# Substitutions in a minibinder against a Verrucomicrobiota response regulatory domain

The target is a response regulatory domain-containing protein from a Verrucomicrobiota bacterium.

Target sequence: MLASYGAMNDPASEQTATGAKPPPVVFVVDDSVELGEMISIFLTKAGYETHVFSDPLKALSVLESGQAQPRLLISDFQMPGINGLELIHRCKLILPTLKVIAASANVLDEEIEKYPFRPDRILPKPYTTNSLLAMVSGLLAE

Starting binder sequence: QELSEEDEEFLEELAAFLKERGLEPDASGLDAAEWLEEFMNDYEKYAPAMLEFLERRRERRRRQ

Predicted starting complex, target first:
């Protein structure tokens, strides 16, 4: 059974009426509300149920409560406050099956090595919408 | 997934913004979803205007 769609549901993503599998849930964490909105549009058009967070601690809270269980997290690496690698680490502790894409202009291998959990993919910035969607689709097909 | 009305309004506003700057997709008459496909095919063409569009929306939100 899926967690409640209530406060986390984007009305753009409802597709469960016929007993078909629900769309894969994707969390997007980016401190830019406007960029998150744009990324959400691309992912929704591609067939995903997308939840956008400008506050990484809010995304953690949703995951901890079980309100949603994403299959994929896309997180900007460099955000004010929490380090993106720290967010990934904490999310994977809660949900070990979670796939993670880290988006960053400046991710270095040595910084990644500081953490016991690593992103499944690193998406270099700047990225095209096509490169984002190809990475998402490929990772979730595994 | 079907886009929400809010998402479609976002794309329509973006499309109008790009049109004002002479950056229309090559195929006239595209709807919002088809504009999204064109954007996906040529990010470098649209990125500077896209960033300006996003910043203007950010400023509007902050004034509320």
């Amino acid at each position: 059974m899926l967690a409640s769609y209530g406060a986390m549901n984007d009305p753009a993503s409802e597709q469960t009426a016929t007993g078909a599998k629900p769309p894969p849930v994707v969390f997007v964490v980016d401190d830019s509300v406007e960029l998150g909105e744009m990324i959400s549009i691309f992912l929704t058009k591609a067939g995903y149920e997308t939840h956008v967070f400008s506050d990484p601690l809010k995304a953690l809270s949703v995951l901890e409560s079980g309100q949603a269980q994403p299959r994929l997290l896309i997180s900007d690496f460099q955000m004010p406050g929490i380090n993106g690698l720290e967010l990934i680490h904490r999310c994977k502790l809660i949900l070990p099956t979670l796939k993670v894409i880290a988006a960053s202009a400046n991710v270095l291998d040595e910084e990644i090595e500081k953490y016991p959990f690593r992103p499944d993919r690193i998406l270099p910035k700047p990225y095209t919408t096509n490169s984002l969607l190809a990475m998402v689709s490929g990772l979730l097909a595994e | 997934q079907e886009l929400s009305e809010e998402d479609e309004e976002f794309l329509e506003e973006l499309a109008a913004f790009l049109k004002e700057r002479g950056l229309e997709p090559d195929a006239s008459g595209l709807d919002a979803a088809e504009w999204l496909e064109e954007f996906m095919n040529d990010y470098e063409k649209y990125a500077p205007a896209m960033l300006e569009f996003l910043e203007r929306r950010r400023e509007r939100r902050r004034r509320q």

All structures and outcomes here are model predictions, and none has been checked by experiment.

1. Changing binder Arg61 to Glu is disfavored by the calculation relative to the starting design, which remains the baseline. From the third helix, Arg61 lies against target Val33 and forms a salt bridge with target Glu34. Glutamate would plausibly bring repulsion to this acidic patch, although the variant cannot be placed reliably enough to show it.

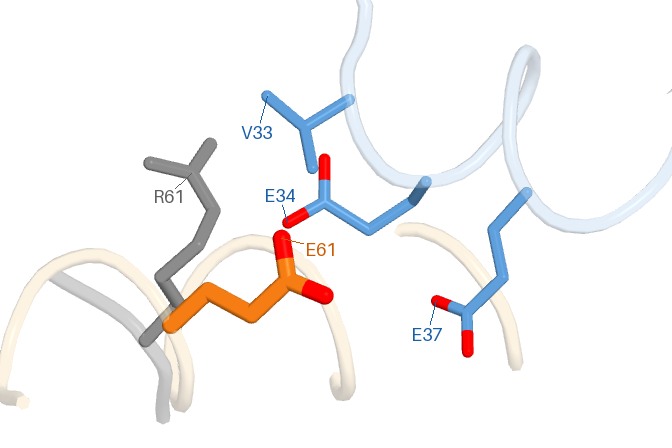
Arg61 to Glu, overlaid on the baseline pose near target Val33, Glu34 and Glu37, with the old side chain gray, the new one orange and target residues blue. Here and below, any dashes link polar atoms that lie close in one sampled model; a bond that most other predictions lack is treated as absent in the text.

2. Gln1 to His together with Arg61 to Leu is disfavored. In the baseline, Gln1 rests on target Thr44 and Gly47. The variant's placement is uncertain, and although leucine cannot keep the salt bridge to target Glu34, either substitution could be responsible.

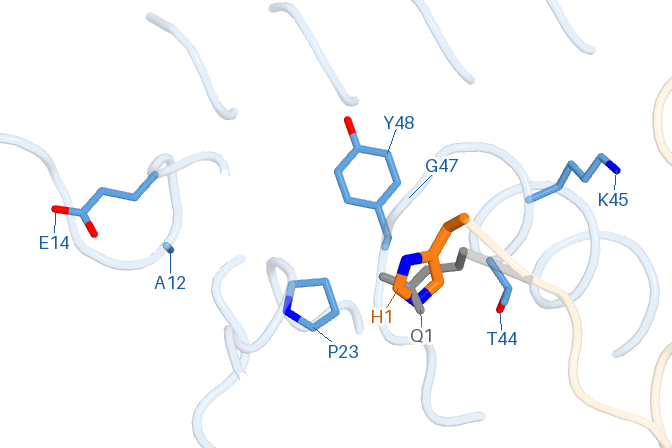
Gln1 to His, with target residues including Thr44, Lys45 and Gly47.

3. Leu11 to Ala is disfavored by the calculation. Leu11, in the first helix, helps cover target Ile41. No dependable binding mode emerges for the variant, but a methyl group is probably too short to shield that nonpolar side chain.

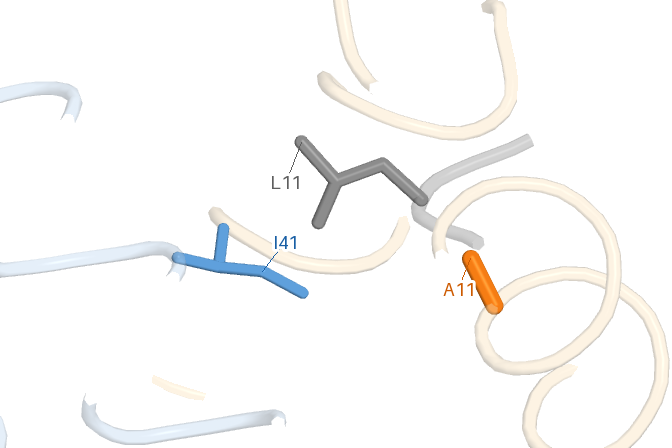
Leu11 to Ala beside target Ile41.

4. The calculation disfavors Ser4 to Ile combined with Glu6 to Ala. Ser4, in the loop before the first helix, has no persistent target contact, and Glu6 only grazes target Glu37. With the variant's position unresolved, the contacts offer no explanation.

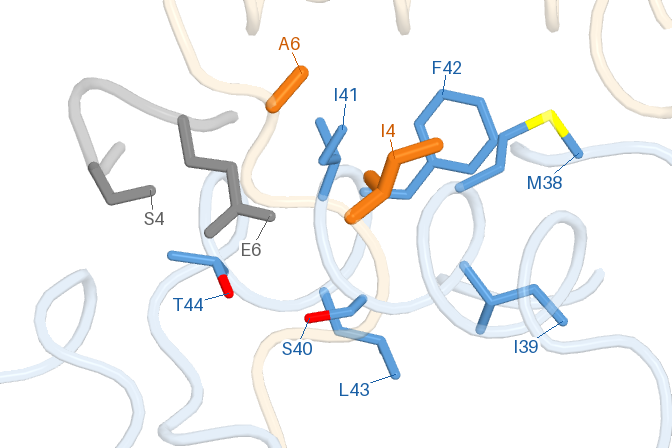
Ser4 to Ile and Glu6 to Ala, overlaid on the baseline pose, with target residues including Ser40, Ile41 and Thr44.

5. Leu36 to Phe is disfavored. From the second helix, Leu36 fits against target Ile41, Phe42 and Lys45. A rigid aromatic ring may be too bulky for that space, though the modelled complex is too uncertain to confirm crowding.

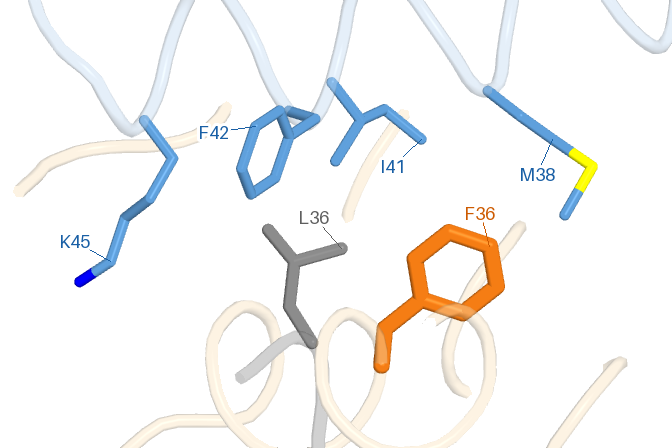
Leu36 to Phe among target Met38, Ile41, Phe42 and Lys45.

6. Replacing Arg57 with Ile is disfavored by the calculation. This third-helix arginine forms a salt bridge with target Glu37. The variant has no trustworthy placement, but a short, uncharged side chain would presumably leave that carboxylate without its partner.

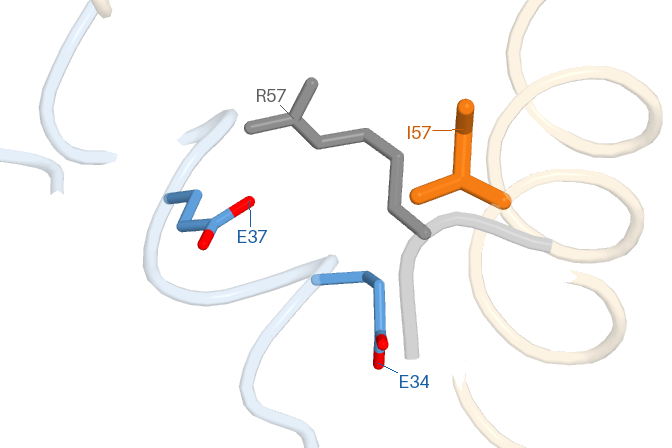
Arg57 to Ile near target Glu34 and Glu37.

7. Ser4 to Tyr is disfavored, so the starting design is still the baseline. Ser4 has no lasting target contact to lose, and the variant's binding mode is unclear. Serine often caps the start of a helix, so both tyrosine here and isoleucine in variant 4 might disturb the binder's own structure.

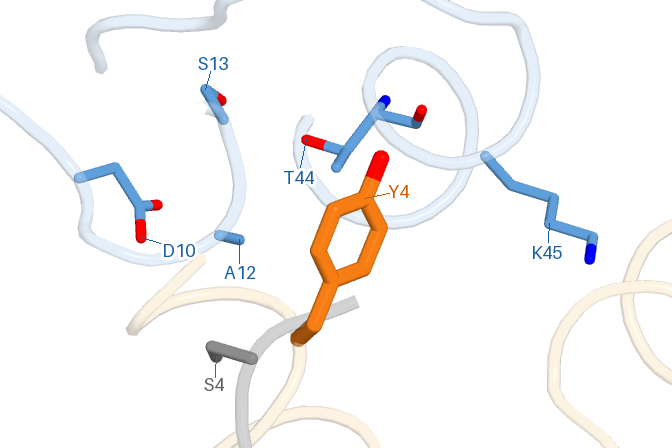
Ser4 to Tyr, overlaid on the baseline pose, with target residues including Thr44 and Lys45.

8. Tyr43 to Glu is strongly favored by the calculation and becomes the baseline. At the start of the third helix, tyrosine simply leans on target Thr128. Glutamate touches target Thr128 and Thr129 and hydrogen-bonds to both the backbone and side chains of Thr129 and Asn130. These residues begin a target helix, where exposed backbone NH groups suit a carboxylate, which likely explains the gain. Elsewhere, binder Asp7 no longer sits close to the like-charged target Glu37, and binder Leu36 loses touch with target Ile41.

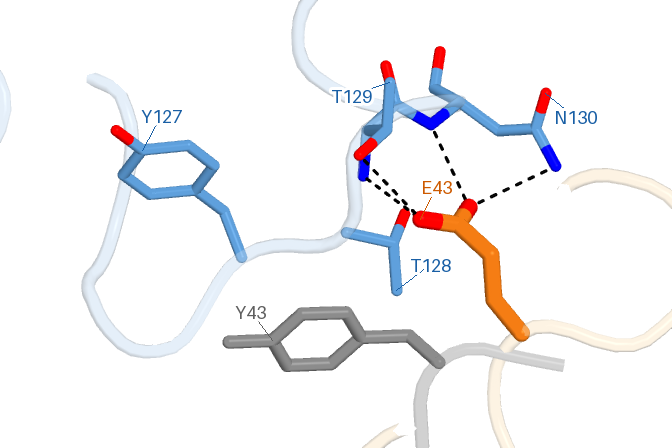
Tyr43 to Glu beside target Tyr127, Thr128, Thr129 and Asn130.

9. The calculation favors Asp7 to Gln, which is carried forward alongside Glu43. Asp7, in the first helix, only rests against target Ile41. Glutamine keeps that contact and adds hydrogen bonds to target Ser40 and Thr44, while binder Leu36 returns to Ile41. The longer, neutral amide seems better able to reach these hydroxyl-bearing residues.

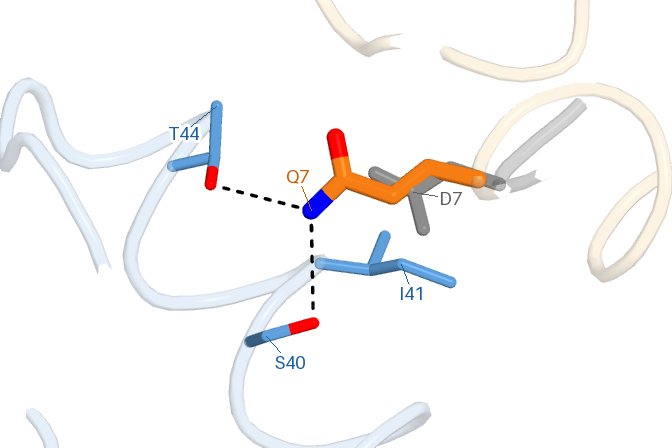
Asp7 to Gln with target Ser40, Ile41 and Thr44.

10. Pro25 to Met is neither favored nor disfavored, and the baseline keeps proline. Neither side chain engages the target consistently from this loop, which fits the neutral result.

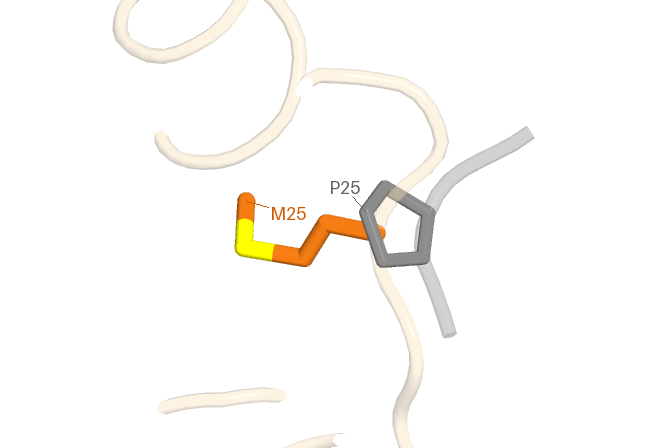
Pro25 to Met, with no target residue near enough to draw.

11. Arg58 to Lys leaves the predicted outcome essentially unchanged and is not adopted. Both residues lie against target Glu34 from the third helix. Either long, positively charged side chain appears adequate for this contact.

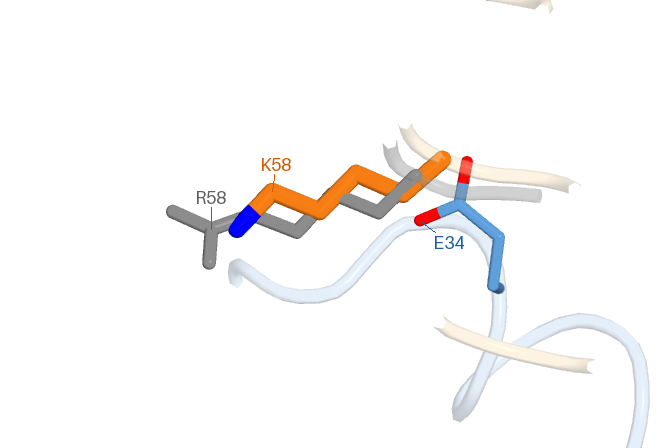
Arg58 to Lys beside target Glu34.

12. Arg61 to Lys is strongly disfavored by the calculation. Lysine gives up arginine's contact with target Val33 and its salt bridge to Glu34, pairing with target Glu37 instead. Binder Arg58 takes over the bridge to Glu34, and farther away binder Glu43 loses a hydrogen bond to target Asn130. Positive charge alone is evidently insufficient. Taken with the glutamate and leucine variants, this suggests that arginine's reach and broad guanidinium group matter here.

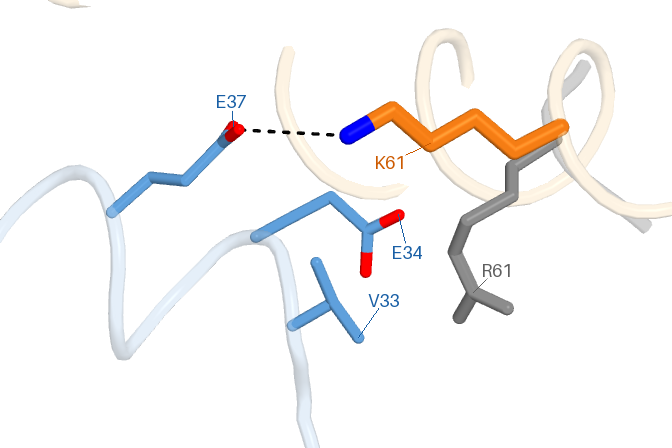
Arg61 to Lys near target Val33, Glu34 and Glu37.

13. The calculation is indifferent to Glu2 to Asp, so Glu2 stays. Both residues merely brush target Thr44 from the N-terminal loop, and shortening the side chain preserves its charge.

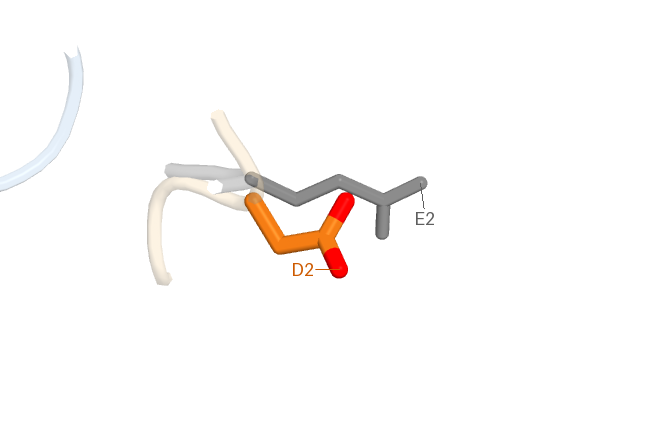
Glu2 to Asp, with no target residue within drawing range.

14. Glu6 to Asp with Leu11 to Glu is strongly disfavored. Position 6 has no regular target contact before or after. Glu11 trades leucine's contact with target Ile41 for a salt bridge to target Lys45. Binder Leu3 and Leu36 also come away from Ile41, and binder Glu43 loses a hydrogen bond to target Asn130. Uncovering Ile41 is the likelier cause, consistent with variant 3, although the paired substitutions cannot be separated.

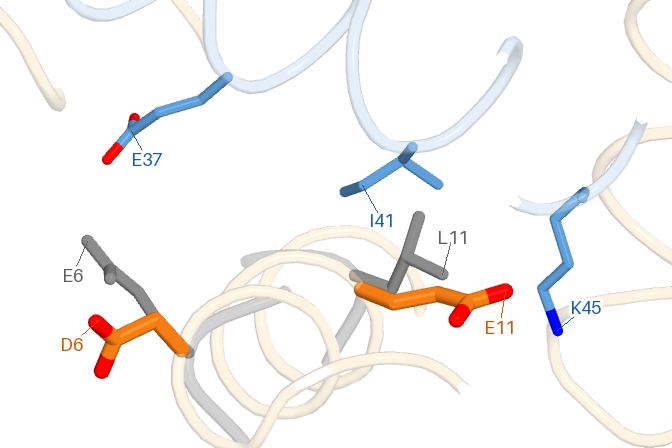
Glu6 to Asp and Leu11 to Glu, with target Glu37, Ile41 and Lys45.

15. Glu43 to His is disfavored by the calculation. Histidine settles against target Pro126, abandoning glutamate's hydrogen bonds to target Thr128, Thr129 and Asn130. The second helix rearranges its contacts too: binder Leu36 shifts from target Lys45 to Met38, binder Phe39 leaves target Phe42, and binder Met40 loses its backbone hydrogen bond with target Asn130. Binder Ala33 and Glu37 pick up target Lys45 and Thr129, respectively, without making up the difference. Like tyrosine, histidine appears unable to anchor the start of the target helix as a carboxylate does.

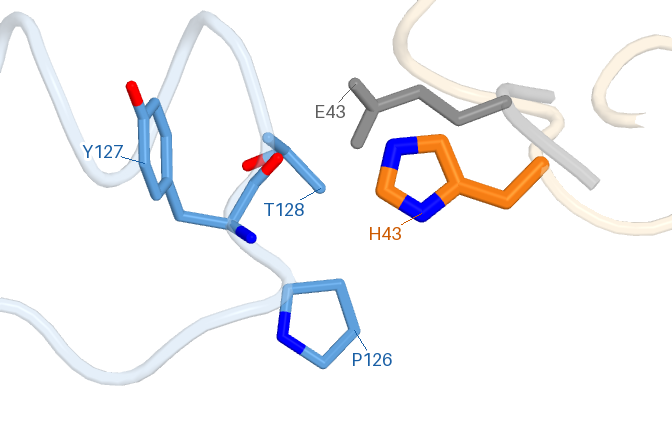
Glu43 to His, with the baseline binder overlaid on the new pose, near target Pro126, Tyr127 and Thr128.

16. Leu3 to Phe together with binder Glu37 to Asp is favored, and both enter the baseline. Phe3 meets the same target residues as leucine, Ile41, Thr44 and Lys45, with a broader surface. In the second helix, Asp37 forms a salt bridge with target Lys45, whereas glutamate had no stable partner. Binder Leu36 loses its contact with target Ile41. Fuller nonpolar coverage and the new charge pair are both plausible contributors, and neither is tested alone.

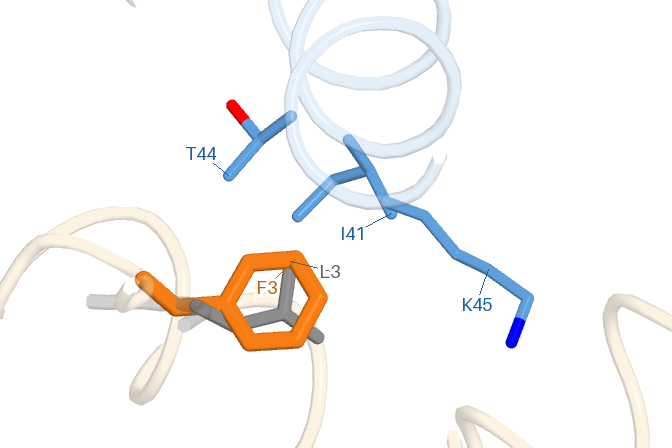
Leu3 to Phe against target Ile41, Thr44 and Lys45.

17. Leu14 to Met plus Leu36 to Val makes no appreciable difference to the calculation, and neither is kept. Position 14, in the first helix, stays clear of the interface, while Val36 preserves leucine's contacts with target Phe42 and Lys45. A smaller aliphatic residue thus seems acceptable at 36, where phenylalanine was disfavored in the starting design.

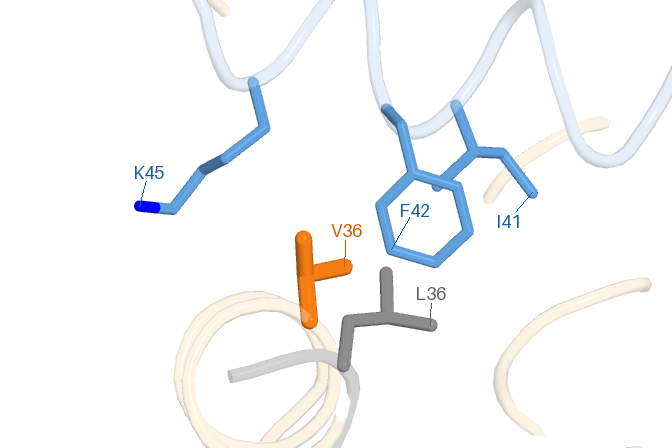
Leu36 to Val with target Ile41, Phe42 and Lys45.

18. Ala33 to Ser comes out level with the baseline and is not retained. Alanine, in the second helix, makes only glancing contact with target Lys45, whereas serine hydrogen-bonds to it. The new bonding brings no predicted benefit, perhaps because it only replaces bonds to water.

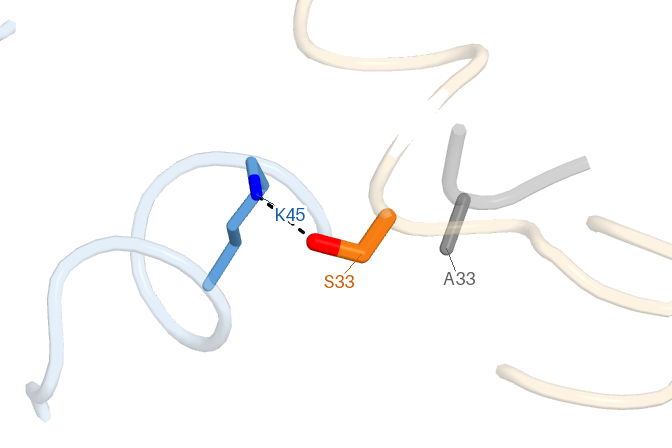
Ala33 to Ser beside target Lys45.

19. The combination of Gln1 to Met and Ala47 to Ile is disfavored, and the baseline stands. Gln1 rests on target Thr44 and Gly47, but methionine only skims target Thr44 and Lys45. Position 47, in the third helix, makes no sustained target contact with either side chain, and binder Leu36 regains target Ile41. A looser N-terminus or strain from isoleucine within the binder could account for the result.

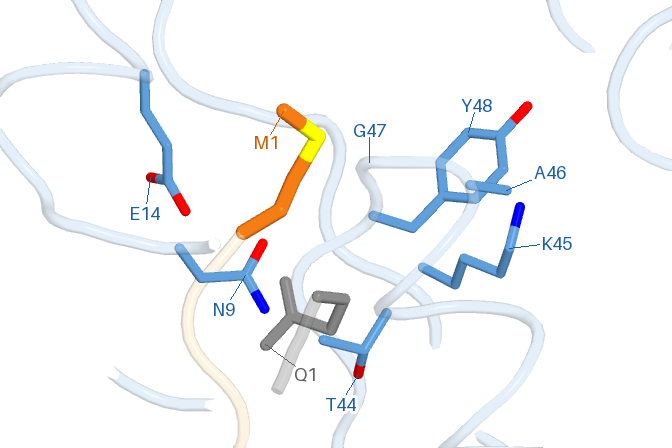
Gln1 to Met, with target residues including Thr44, Lys45 and Gly47.

The best design overall is variant 16, which carries Leu3 to Phe, Asp7 to Gln, Glu37 to Asp and Tyr43 to Glu. The calculation strongly favors it over the starting design and predicts its interface with confidence.

Final binder sequence: QEFSEEQEEFLEELAAFLKERGLEPDASGLDAAEWLDEFMNDEEKYAPAMLEFLERRRERRRRQ

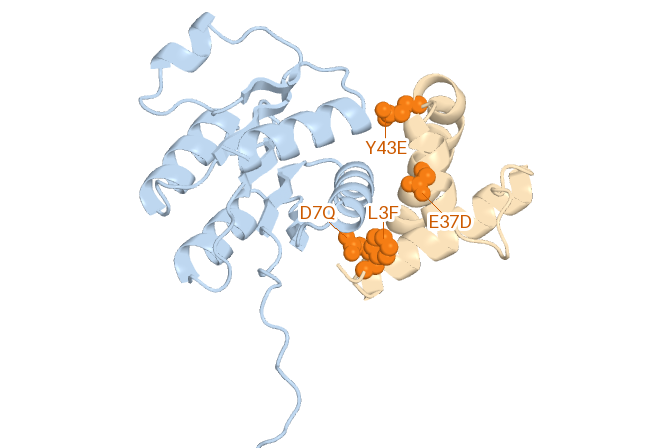
The final complex, with the target pale blue, the binder pale orange and the side chains that differ from the start as orange spheres.

Against this target, the predictions favor nonpolar coverage of Met38, Ile41 and Phe42, flanked by well-placed polar groups. Binder Phe3, Phe10 and Leu11 cover target Ile41, and position 11 appears to need a sizeable hydrophobic side chain. Binder Leu36, Phe39 and Met40 meet target Phe42, with leucine or valine suiting position 36. Binder Phe10, Met50 and Leu54 meet target Met38, though these positions and 39 and 40 are never varied.

Among the polar contacts, the clearest predicted gain comes from glutamate at binder position 43, facing target Thr128 to Asn130. The calculation also favors glutamine at 7 for target Ser40 and Thr44, and arginines at 57 and 61 for target Glu37 and Glu34. Binder Asp37 pairs with target Lys45, but its support is shared with Phe3.

The predictions argue against tyrosine or histidine at binder position 43, phenylalanine at 36, a small or charged residue at 11, bulky replacements for Ser4, and any tested replacement for Arg57 or Arg61, even lysine at 61. They give no reason to add a salt bridge or hydrogen bond to target Lys45 at the cost of uncovering Ile41.